Q: What chemical problem does this site on an SCP2 domain-containing protein from Basidiomycota pose for a nanobody?

Target: MKLMKFVKVCQGQLLSARKPVRVPLEIEESEDNILGRSIDGVKSSAIIEAVSLGISKMTEAEKKKQMKAINGIFQMNVKSAEGKEGTWTIDFKKEGKVYQGPAKPKADVTINLSDETFQALADGKLNGQKAFMGGQLKVKGNIMLATKLDVLLKSAQAKL

Starting nanobody: QWQLVESGGGLVQAGGSLRLSCTASGFAVSDAIVGWYRQTAGNEREWVAFILADGSTGYADSVKGRFTISRDNAKNTVYLQMNSLKPEDTAVYYCAAFIEVDFPWNRYWGQGTPVTVSS

Modelled complex:
Amino acid sequence: MKLMKFVKVCQGQLLSARKPVRVPLEIEESEDNILGRSIDGVKSSAIIEAVSLGISKMTEAEKKKQMKAINGIFQMNVKSAEGKEGTWTIDFKKEGKVYQGPAKPKADVTINLSDETFQALADGKLNGQKAFMGGQLKVKGNIMLATKLDVLLKSAQAKL
Amino acid sequence: QWQLVESGGGLVQAGGSLRLSCTASGFAVSDAIVGWYRQTAGNEREWVAFILADGSTGYADSVKGRFTISRDNAKNTVYLQMNSLKPEDTAVYYCAAFIEVDFPWNRYWGQGTPVTVSS
């Protein structure tokens, strides 16, 4: 039990109507929001939502700058400790957005990783280059983009 | 066929230096991510240092400041200069390359070169 959802959302809001507002995905929950994410089976869903929200808060100039710097489409295939799988695409090349499912038409890099590894990268506790060299990222396509995953995650989350 | 050959290992006293070499054939080291790993008996290989295609480098905390990775593209070789060696640096050292290919991730390993640091 814990947390951010509590942590993040509990700042008093733990958000009621689940969508809205201050923190839809993470209100106080109270425990409830935490359990909701656990029930979804892939904890990295919360990271993906945070990245999507961060992108939505960028100005068009900031977004173009980040897309030019990163210039890549990342397909993320995440597997939880329980064996559940999630696939998301982060497009910082053409559209500057995140969506569920495989890249269309094609990713520049496809990264298979555990839920735990994705969380560590997003939290800044693990560097993308070290994750790759240590074998925590299984990569097809543009390896150099894969080593910058933590930079991408940090830049998107900086607007939260 | 892609190959990596390590050399330069040996016996050295604590405080000494060695330079390991990793020579590639079948691909250019400038197009790959190349890393040095080490392994002690009974343990998994741990990474030590890497050099990216663009030349940027990184090191494990345990060797930072003592080891330097570098690359000579003309000789298609990556080096690991190991200074201020300690007995805990004793291991078999391997180089590995990660080359962009159209199938899931693969590391290409050399045969290893043993390093023993005596006190």

A: The site mixes greasy helical side chains, F132, M133, I143 and M144, with polar backbone along a strand and loop at V139 to G141. A binder must cover nonpolar surface without stranding polar groups. Initially, binder Y37, W47, F50 and F98 surround target M133. All structures and effects here are computed, coming from comparisons of modelled interfaces rather than measurements. Numbering runs sequentially along each chain, not by an antibody scheme.

Q: What does F103G+P104A, in CDR3, do?

A: It gives a large predicted gain and becomes the current lead. F103 only grazed target V139 and K140, whereas G103 forms a backbone-to-backbone hydrogen bond with target G141. A104 brushes V139 and K140, where proline had no steady contact. Binder W105 gains a hydrogen bond to the G141 backbone and contact with target I143, while binder R107 bonds to the M133 backbone. A more flexible loop may settle closer, though neither mutation can be credited alone.

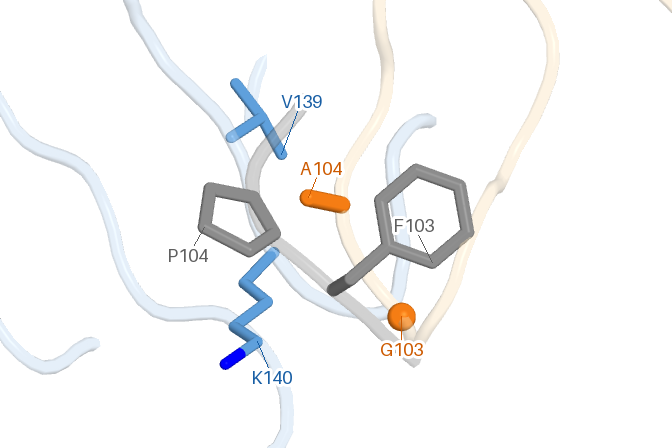
F103G+P104A beside target V139 and K140, with old side chains gray, new ones orange and target residues blue. Only one of the repeated predictions is pictured each time, with dashes for its possible hydrogen bonds; the text follows the consensus of the predictions, so the two can differ.

Q: What about G103Y+W105Q, in the same loop?

A: That is predicted to impair binding, so the lead stays. The pose shifts: Y103 loses the G141 bond and just skims target K140, while Q105 keeps only F132 of tryptophan's partners. Binder R107 loses its bond too. New contacts, from binder I33 to M144 and binder E100 to G141, apparently do not compensate.

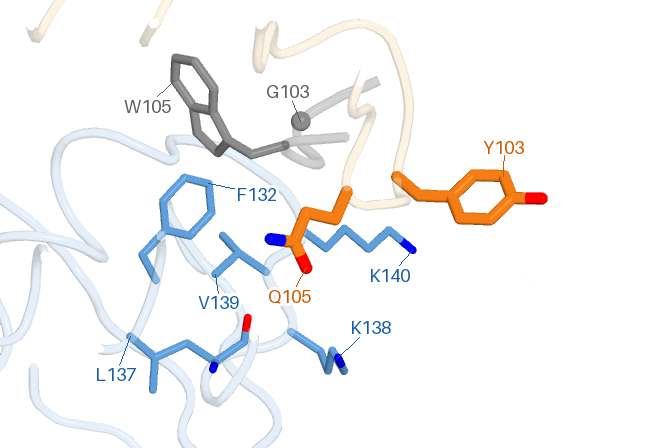
G103Y+W105Q near target F132, V139 and K140, with the old binder laid onto the new pose.

Q: And G35I+F98L, in CDR1 and CDR3?

A: A large predicted loss, with no reliable bound arrangement. In the lead, G35 lies just against target M133, and F98 rests on F132 and M133. Isoleucine may crowd that space, or leucine may cover it poorly.

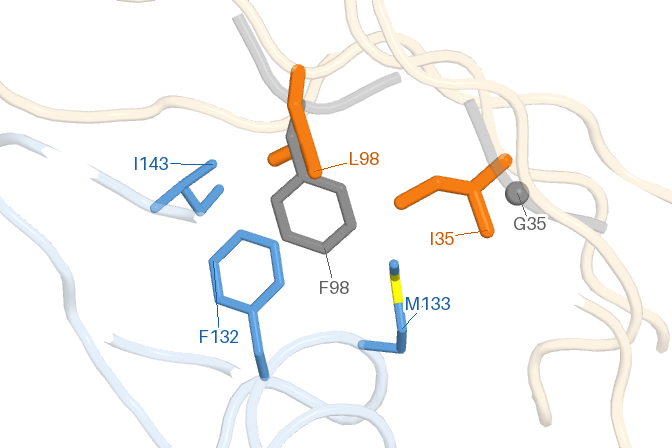
G35I+F98L with target F132, M133 and I143.

Q: How does W105L fare alone?

A: It is predicted to impair binding severely, leaving the nanobody's placement uncertain. Tryptophan spans target F132, V139 and I143 and hydrogen-bonds with the backbone of V139 and G141. Leucine is smaller and has no side-chain donor, which suggests that greasiness alone is insufficient here.

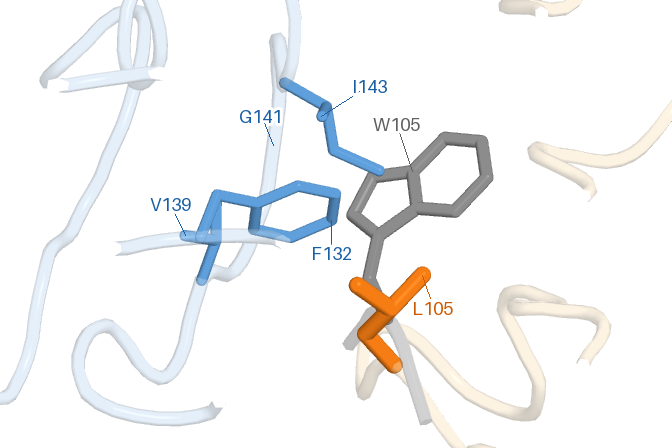
W105L with target F132, V139, G141 and I143.

Q: What happens with R107S, further along CDR3?

A: The predicted loss is large, and no dependable complex emerges. Serine is probably too short to reach the target M133 backbone, where arginine donates a hydrogen bond.

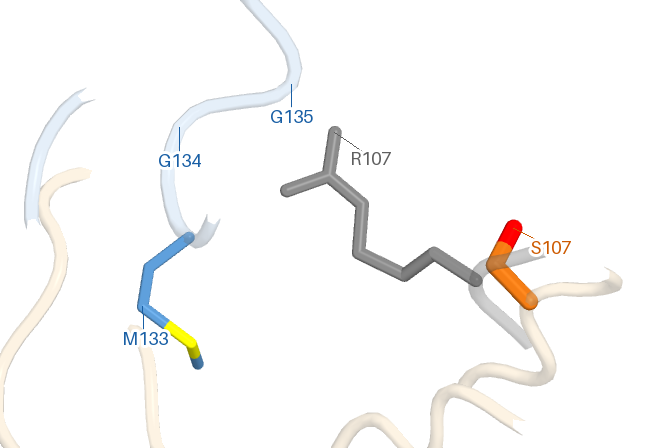
R107S laid onto the lead's pose, near target M133, G134 and G135.

Q: What of G35Y+F50T, in CDR1 and CDR2?

A: This step is predicted to impair binding sharply, and the model cannot place the binder with confidence. Threonine removes a ring that lay against target Q129 and M133, while tyrosine adds one where glycine sat close to M133. Crowding at 35 is plausible, but is not tested separately.

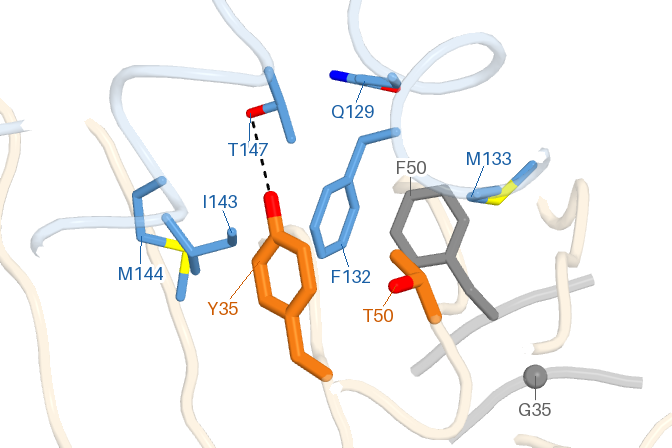
G35Y+F50T with target Q129, F132, M133 and M144.

Q: And G103A+R107V, both in CDR3?

A: Another large predicted loss, without a trustworthy structure. Valine cannot supply arginine's hydrogen bond to target M133, and alanine may hinder the backbone shape that meets target G141. Given R107S, losing arginine could be explanation enough.

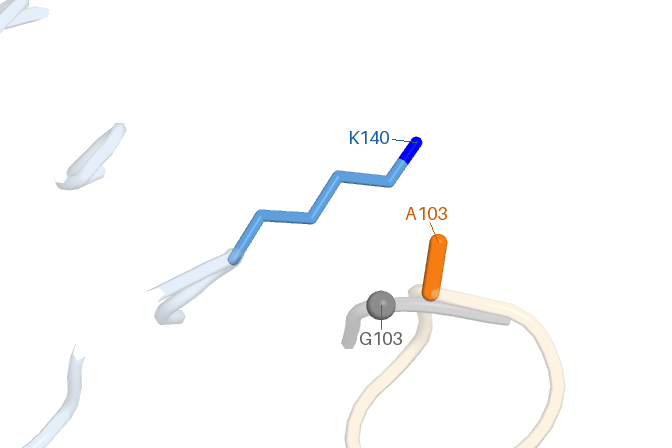
G103A near target K140, with the variant laid onto the lead's pose.

Q: What does I33V+F50A do in CDR1 and CDR2?

A: It is predicted to improve binding, and both mutations join the current lead. V33 keeps target F132 and I143 and adds M133. A50 gives up Q129 but still meets M133, and binder D54 now lies against target M144. Smaller side chains may let the helices nestle in better, although the two contributions cannot be separated.

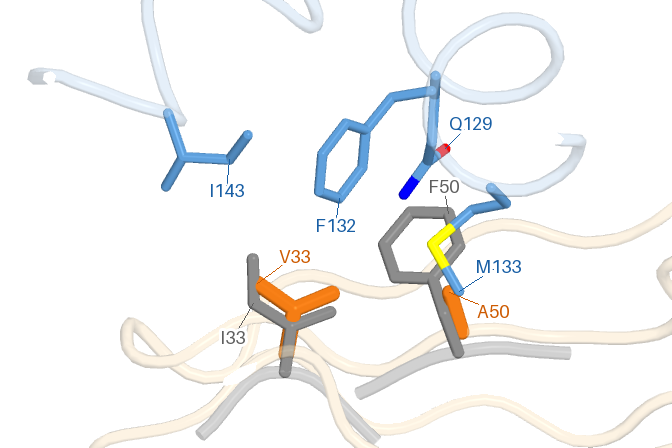
I33V+F50A with target Q129, F132, M133 and I143.

Q: How does F98H, in CDR3, compare with that lead?

A: It is a predicted loss. Histidine touches target F132 and M133 just as phenylalanine does, so the contacts alone do not explain it. Its more polar ring probably suits these nonpolar partners less well.

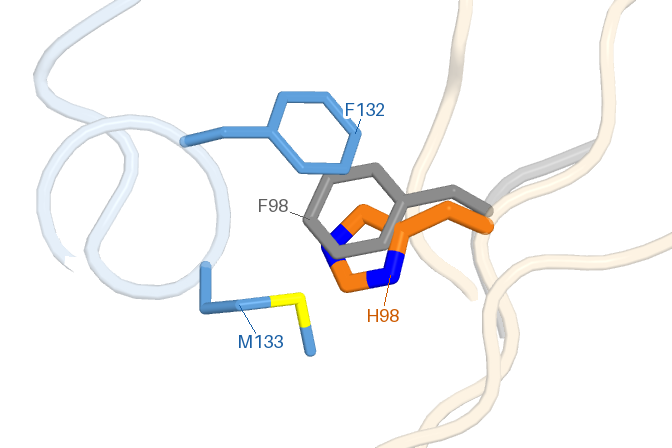
F98H with target F132 and M133.

Q: And F98V+R107E?

A: Binding is predicted to suffer greatly, with no convincing docked structure. Valine offers less surface to target F132 and M133. Glutamate reverses arginine's charge and cannot donate its hydrogen bond to the M133 backbone. Either change could contribute.

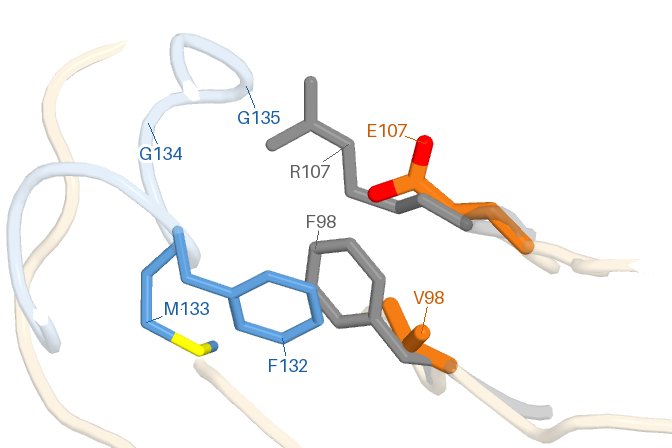
F98V+R107E laid onto the lead's pose, near target F132, M133, G134 and G135.

Q: What about T57R+F98W, in CDR2 and CDR3?

A: Predicted binding is essentially unchanged, and the lead is kept. Arginine, like threonine, only grazes target Q129. Tryptophan retains F132 and M133 and extends to target G135. A larger aromatic seems tolerated at 98, unless the two mutations offset each other.

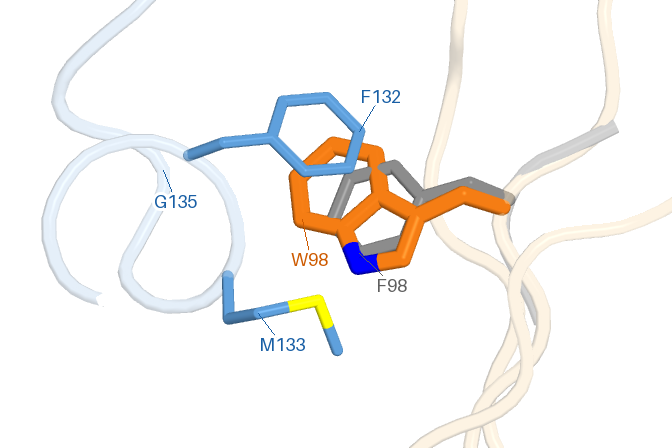
F98W with target F132, M133 and G135.

Q: What comes of A50F+L52I, in CDR2?

A: The pair is predicted to impair binding. F50 regains target Q129, but I52 keeps only M144, whereas leucine also reached Q129 and T147. Isoleucine branches nearer the backbone and may fit less well, or the restored ring may compete for room.

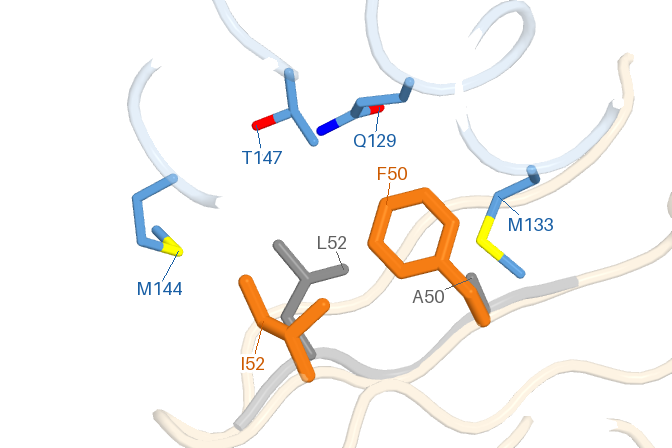
A50F+L52I with target Q129, M133, M144 and T147.

Q: And F98V+G103L, in CDR3?

A: A large predicted loss, with the binding geometry unresolved. Valine removes the ring that covered target F132 and M133, and leucine may distort the loop where glycine bonds to target G141. This step cannot apportion the damage.

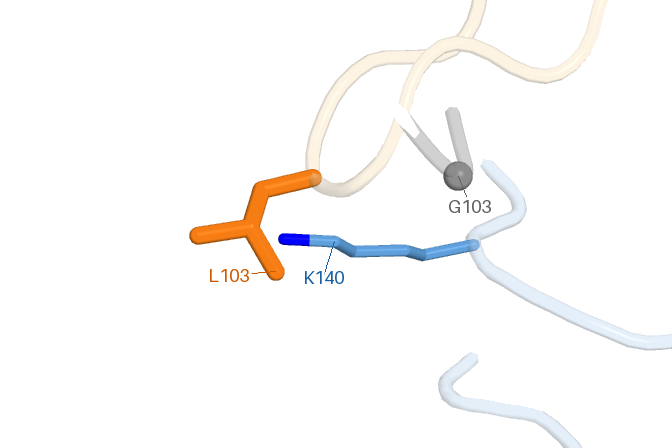
G103L near target K140, with the variant laid onto the lead's pose.

Q: What does L52F do in CDR2?

A: It brings a predicted gain and is carried into the current lead. Phenylalanine meets the same target residues as leucine, Q129, M144 and T147, so no new partner accounts for it. The broader ring presumably fills that surface more completely.

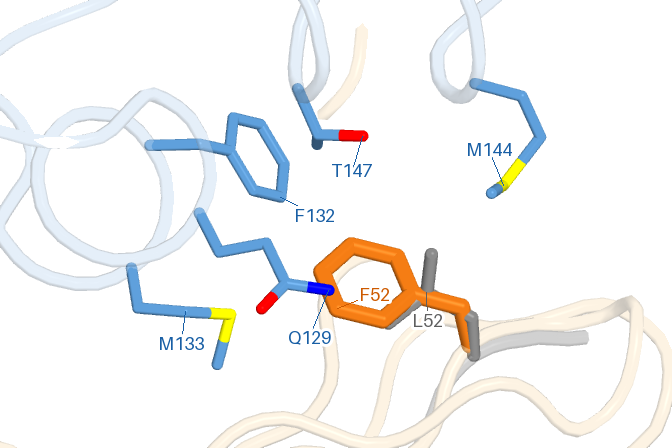
L52F with target Q129, F132, M133, M144 and T147.

Q: And F98M, in CDR3?

A: It is predicted to impair binding, so F98 stays. Methionine still touches target F132 and M133, and binder F52 even adds F132. The contacts leave the loss unexplained, but a flexible chain may cover this patch less well than a rigid, nonpolar ring.

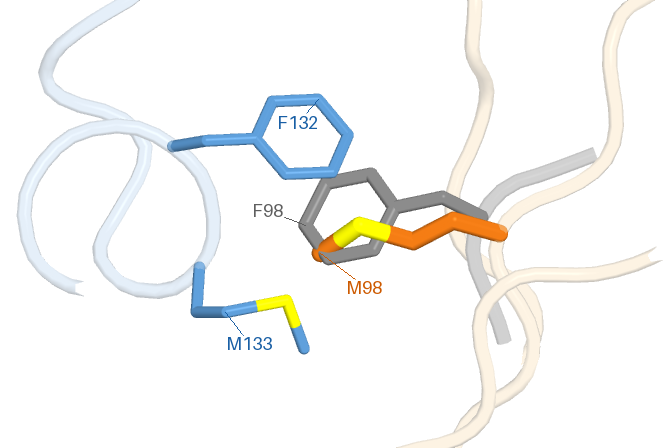
F98M with target F132 and M133.

Q: Which variant ranks highest overall?

A: The one carrying I33V+F50A+L52F+G103 and A104 from the F103G+P104A step. It shows a large predicted gain over the start, with a confidently modelled interface.

Its sequence: QWQLVESGGGLVQAGGSLRLSCTASGFAVSDAVVGWYRQTAGNEREWVAAIFADGSTGYADSVKGRFTISRDNAKNTVYLQMNSLKPEDTAVYYCAAFIEVDGAWNRYWGQGTPVTVSS

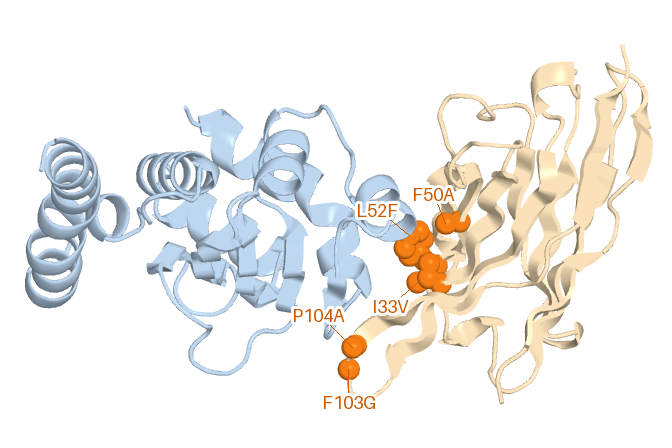
The whole final complex, target pale blue and binder pale orange, with side chains that differ from the start as orange spheres.

Q: So what does this target want from a binder?

A: The predictions favor a nonpolar cradle around target F132 and M133, edged with hydrogen bonds to the target backbone. Binder Y37 and W47 in the framework and F98 in CDR3 supply aromatic walls, while Y37 and R107 bond to the M133 backbone. They favor the smaller V33 and A50 as a pair, and phenylalanine at 52 against target Q129, M144 and T147. In CDR3, G103 with A104 is preferred, with G103 and W105 bonding along target V139 to G141 and the tryptophan also covering F132 and I143.

They disfavor replacing W105 or R107, and putting histidine or a nonaromatic side chain at 98. Bulk at 35 or 103 also looks risky, although that evidence comes only from paired mutations.